The binder covers a patch of archaeal ribonuclease P protein component 2 where helices run beside strands and their connecting loops. The surface mixes hydrophobic side chains, lysines and exposed backbone groups.

Target sequence: MAKKPSKRLKPVLPSLKEKKRYLVFEIISKSKIKQAAKLPEIFLKAVKNFIGELGTAGMGFRYLKENYTADMQRGMIRVNHNYVNELKSSLALIKEIERQPAIVKSVGVSGIIKKAKQKYLKEGEK

Starting binder, a three-helix minibinder of 63 residues: QEEEKKEEEEKLLEEIKEYMIEVYGKKENFDAELRYKTIKEEFEDNLEALKMIRKKLEKLKNQ

Nothing here has been tested at the bench, and all structures and effects on binding are computed. Each round edits the baseline, the best binder so far.

## Round 1

E48N, M52R and I53S alter helix 3. E48 hydrogen-bonds to target N85 near the like-charged E86, M52 rests against target F50, N85 and E86, and I53 against target S89. The variant comes out far behind in the prediction. It cannot be placed reliably, perhaps because two hydrophobic side chains become polar at once.

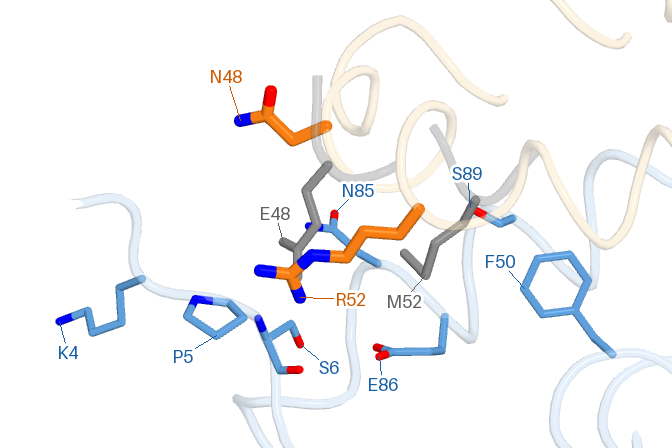
M52R and E48N overlaid on the earlier pose near target F50, N85 and E86, with old side chains gray, new ones orange and target residues blue. Here and below, any dashes link polar atoms that lie close in one sampled model; only those that persist from model to model count as bonds in the text.

## Round 2

The edits are L34M, R35D and M52I. L34 and R35 both touch target I103, and R35 also hydrogen-bonds to the backbone of target I94, K95 and A102. M52 lies against target F50. The predicted effect is strongly negative, with no dependable pose. Aspartate cannot donate arginine's hydrogen bonds, which may contribute.

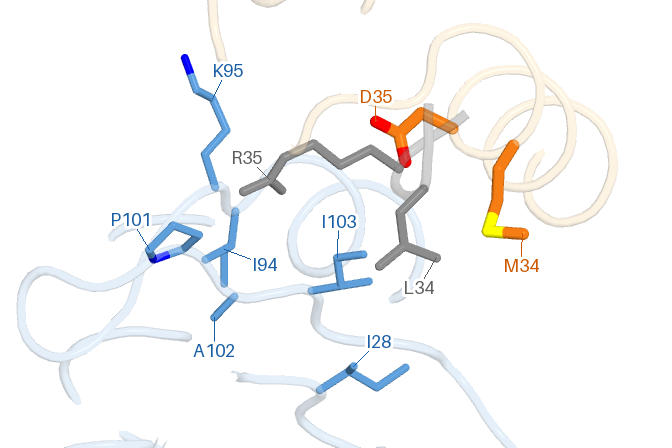
R35D and L34M near target I94, K95, A102 and I103.

## Round 3

R35E and M52S revisit those two contact positions, while K51R changes a residue with no lasting target contact. The modelled interaction gets much weaker, and the binder's placement is uncertain. An acid facing backbone carbonyls and the loss of methionine's bulk are both plausible causes.

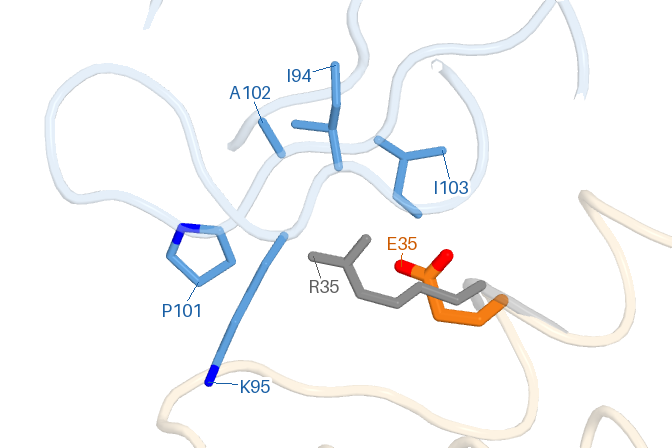
R35E overlaid on the earlier pose beside target I94, K95 and A102.

## Round 4

Q1E and D31S change residues without steady target contacts, and E48Q changes the partner of target N85. The set is predicted to be tolerated, ranking about level, and the baseline stays. Q48 keeps the hydrogen bond, and removing the charge near target E86 brings no evident gain.

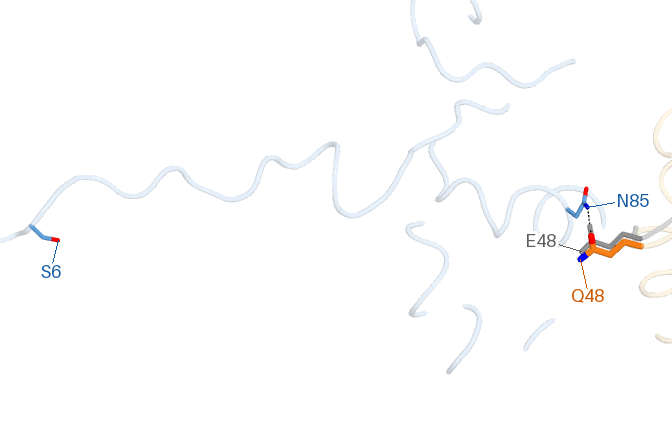
E48Q with target S6 and N85.

## Round 5

R35H replaces the arginine bonded to the target's backbone, and I39M replaces an isoleucine that only grazes target A92. The pair comes out ahead in the prediction and becomes the baseline.

H35 keeps the contact with target I103 but not the hydrogen bonds, while M39 settles against target A92. Binder N29 meets target P101, and binder Y24 loses its bond to the target L93 backbone. The longer, flexible methionine may fill space better, though neither edit is tested alone.

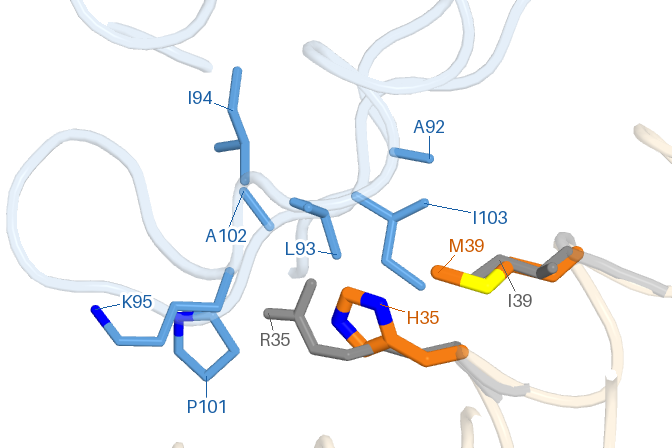
R35H and I39M near target A92, K95 and I103.

## Round 6

This round combines E42D, A49T and L57F. E42 lies along target K105 and S106 and bonds to the S106 backbone, A49 touches target N85, and L57 touches target L93. The variant ranks far worse, without a trustworthy pose. Aspartate may be too short to reach S106, or the two larger residues may crowd the interface.

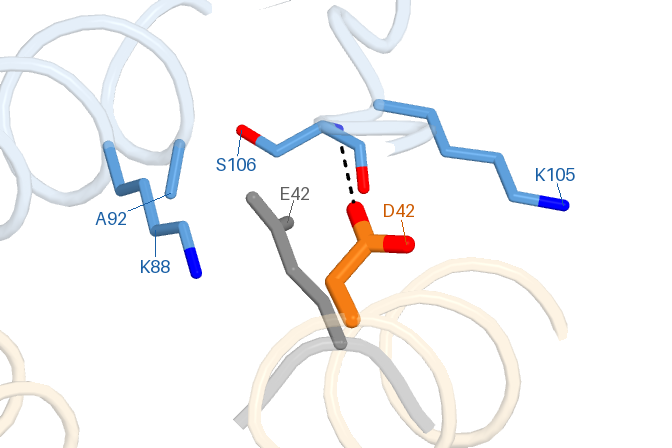
E42D beside target K105 and S106.

## Round 7

E42L and E48N change the hydrogen-bond partners of target S106 and N85. K56R changes a lysine that bonds to the target N49 backbone and leans on target F50 and L93. Together they are predicted to be severely damaging. No reliable pose emerges, but leucine's side chain cannot hydrogen-bond, a possible cost.

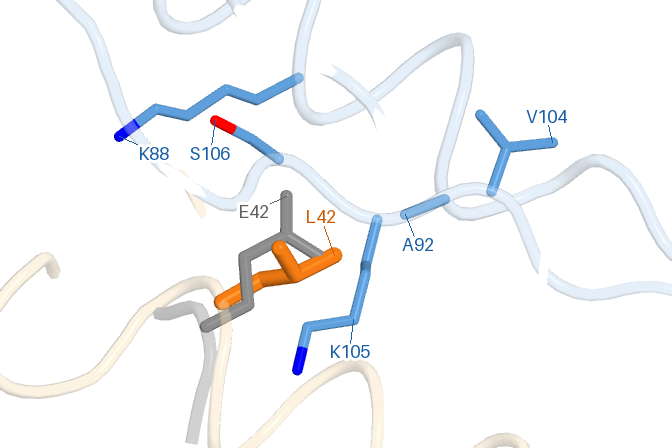
E42L overlaid on the earlier pose near target V104, K105 and S106.

## Round 8

Y19L, K26F and D31M all replace residues with no steady hold on the target. The predicted effect is positive, and all three are carried forward.

M31 now covers target P101 and I103, F26 brushes target K95, and L19 stays out of contact. Binder Y24 regains its backbone bond, while binder N29 leaves target P101. Burying more hydrophobic surface at the edge of the site probably helps.

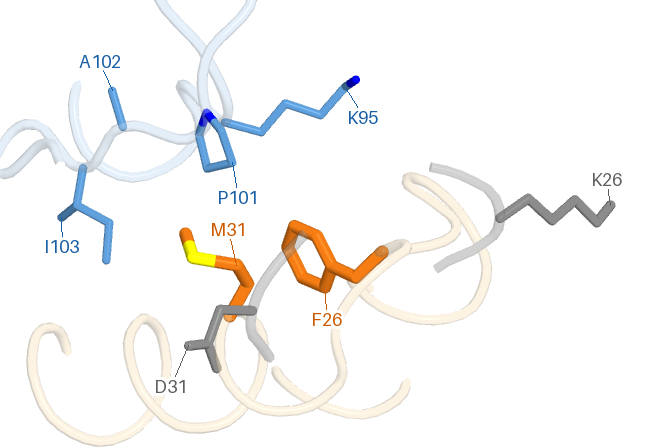
D31M and K26F near target K95, P101 and I103.

## Round 9

L34Y and H35R change two residues resting on target I103, and K56Y changes the lysine bonded to target N49. The variant ranks worse, so the baseline holds.

Y34 adds a contact with target I28, and R35 bonds to the backbone of target A92, I94 and A102. Y56 packs against target N49, F50 and L93 but lacks lysine's hydrogen bond. That loss may matter, though the contacts give no clear explanation.

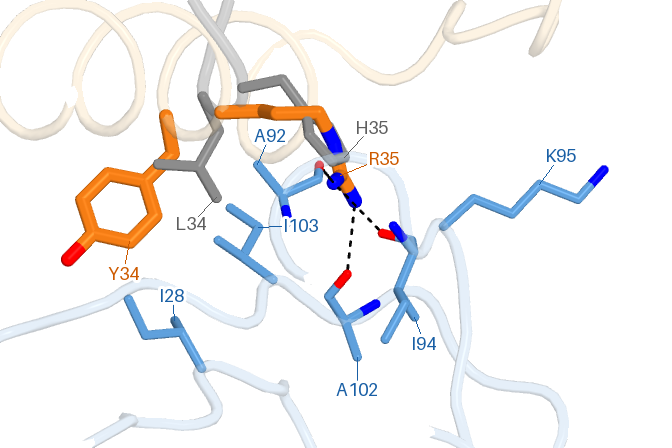
H35R and L34Y near target I28, A92, I94, A102 and I103.

## Round 10

The edits are M20I, K56R and L57Y. M20 just reaches target A92, K56 bonds to target N49, and both K56 and L57 touch target L93. The modelled interaction gets much weaker.

I20 loses contact, while R56 bonds to the backbone of target N49 and F50, and Y57 to that of target A92. Despite other added contacts, binder Y24, M39 and E42 each lose one. The larger side chains may shift the binder off its seat.

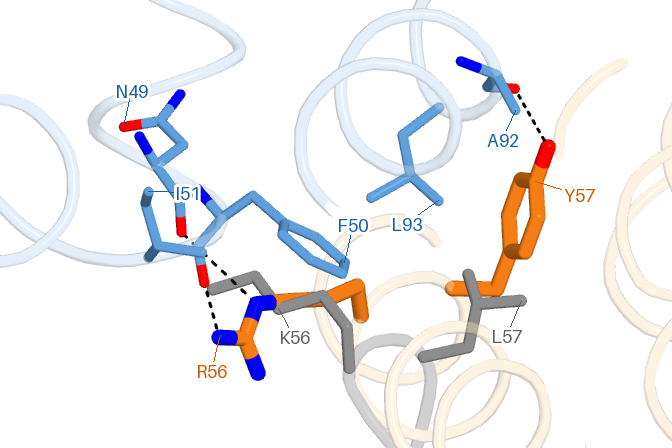
K56R and L57Y near target N49, F50, A92 and L93.

## Round 11

E42T changes the residue bonded to target S106, and L57W changes the leucine against target L93. The pair falls far behind in the prediction.

T42 only skims target K88 and S106, and W57 still touches L93. Binder E28 gains a salt bridge to target K30, but binder Y24 and E48 lose hydrogen bonds and M39 leaves target A92. Threonine seems too short, and tryptophan may be too bulky.

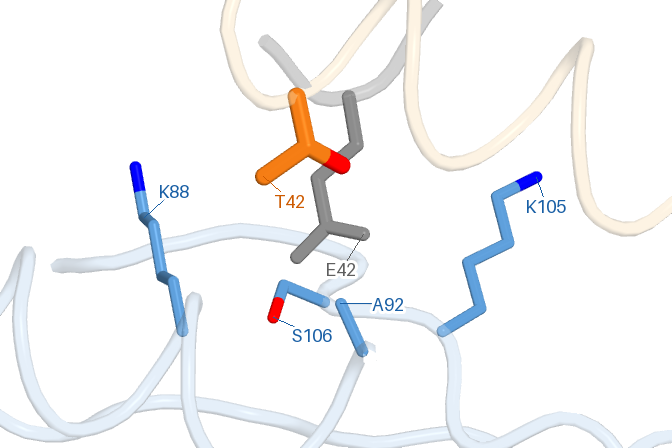
E42T near target K88, K105 and S106.

## Round 12

M31E, L34K and A49R alter residues that touch target P101 and I103, I103 alone, and N85, respectively. The predicted effect is heavily negative, and no pose is credible. Charges may suit the hydrophobic patch poorly, and arginine may not fit in alanine's space.

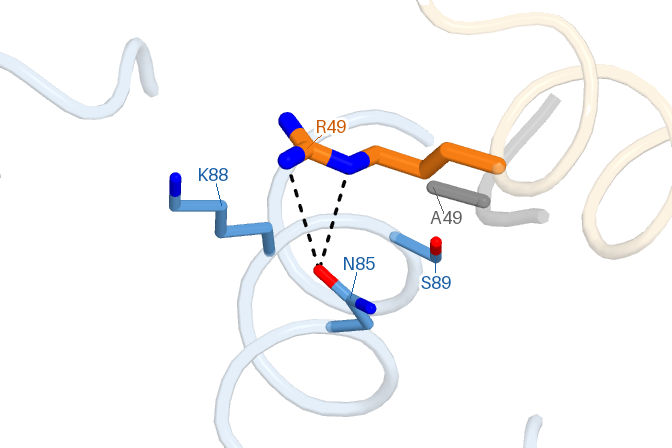
A49R near target N85, K88 and S89.

## Round 13

I21V and K27G change residues without steady target contacts. Y24M replaces a tyrosine that bonds to the target L93 backbone and lies against target K95. The set is predicted to be advantageous and becomes the baseline.

M24 packs against target L93, and the backbones of binder M24 and G25 hydrogen-bond to target K95. Binder F26 closes on K95 and binder M31 reaches target K30, though binder K56 leaves L93. V21 and G27 make no contact, but glycine's flexibility may help the loop settle.

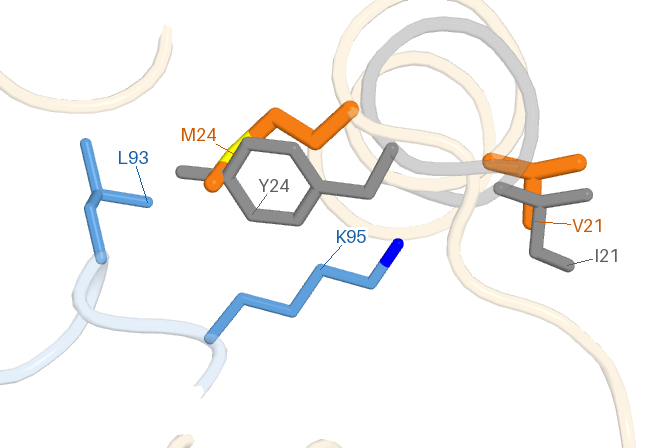
Y24M and I21V with target L93 and K95.

## Round 14

Next come M31E, K56P and L57Y. M31 touches target K30, P101 and I103, K56 meets target N49 and F50, and L57 meets target L93. The variant ranks much worse.

Of those target partners, E31 keeps only P101, P56 only F50, and Y57 keeps L93. Binder M24 and I53 leave L93, and binder G25 loses its bond. Lost packing and a proline disturbing helix 3 are likely contributors.

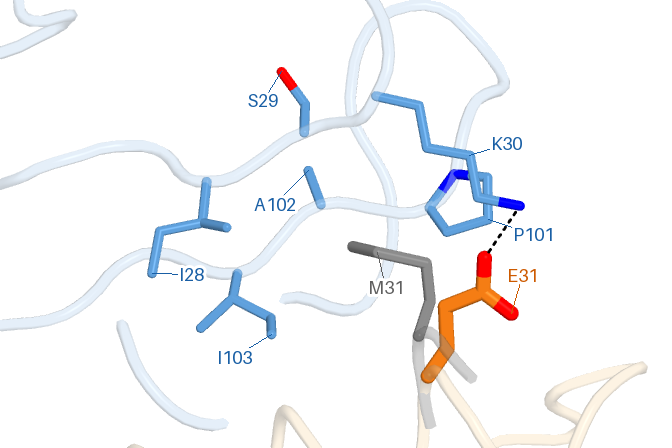
M31E near target K30, P101 and I103.

## Round 15

L34F enlarges a residue on target I103, and F43Y adds a hydroxyl to the ring against target K88 and A92. The pair is predicted to be very damaging. With no reliable pose, crowding at either site is only a guess.

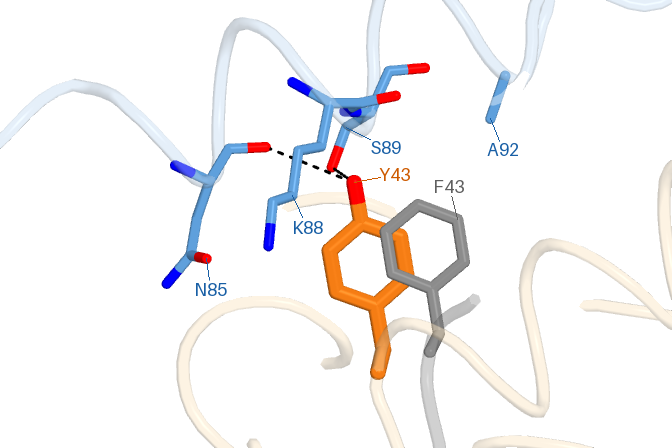
F43Y near target K88, S89 and A92.

## Round 16

M24R and F26Y alter residues by target K95, with M24 also touching target L93. F43Y again changes the ring on target K88 and A92. The modelled interaction gets far weaker.

R24 bonds to the target L93 backbone instead of packing there, and Y26 stays on K95. Y43 bonds to the target K88 backbone but leaves A92. Binder G25, M31 and T38 also lose contacts. The new hydrogen bonds apparently do not repay the lost packing.

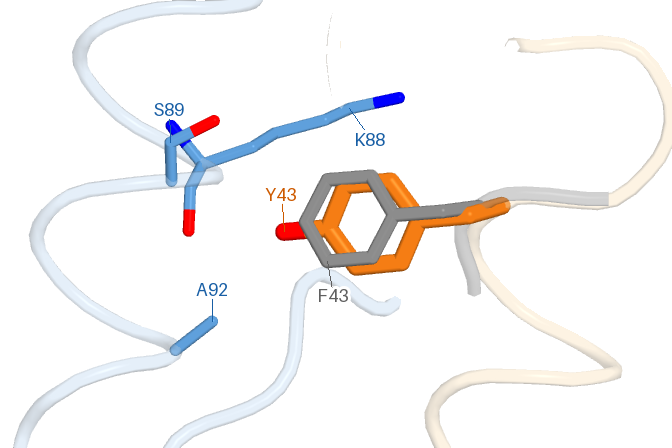
F43Y with target K88, S89 and A92.

## What the target favors

The best design comes from round 13 and ranks far better than the start, with a confidently predicted interface. It carries Y19L, I21V, Y24M, K26F, K27G, D31M, R35H and I39M.

Final binder: QEEEKKEEEEKLLEEIKELMVEVMGFGENFMAELHYKTMKEEFEDNLEALKMIRKKLEKLKNQ

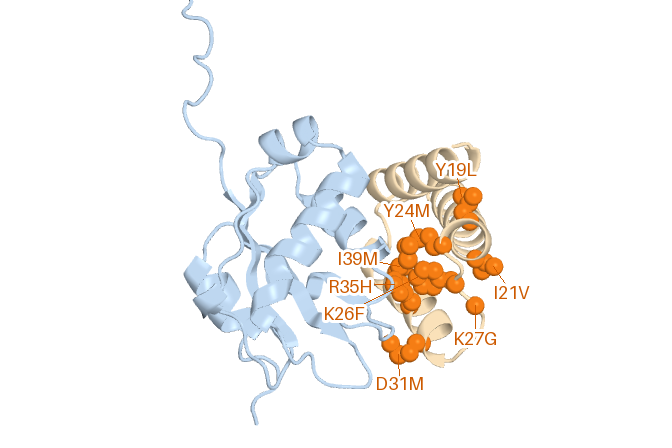
The final complex, with the target pale blue, the binder pale orange and side chains that differ from the start as orange spheres.

The predictions favor hydrophobic side chains along the center of this site. Binder M31 and L34, with H35 and T38, cover target I103, and binder M39 and F43 cover target A92. Binder M24, I53 and L57 surround target L93, binder M52 meets target F50, and binder F26 lies against target K95.

Polar groups with the right reach complete the modelled interface. Binder E42, K56 and H35 bond to the backbone of target S106, N49 and A92, respectively. Binder N46 and E48 bond to target N85, with glutamine tolerated at 48, and the binder backbone at 24 and 25 holds target K95.

The predictions argue against acids at binder position 35, replacing E42, M52 or K56, larger residues at 49, aromatic rings at 34 or 57, tyrosine at 43, and trading M24 or M31 for a charge. Since edits always come in groups, each caution is an inference. Extra hydrogen bonds alone do not ensure a better prediction, especially when packing is lost.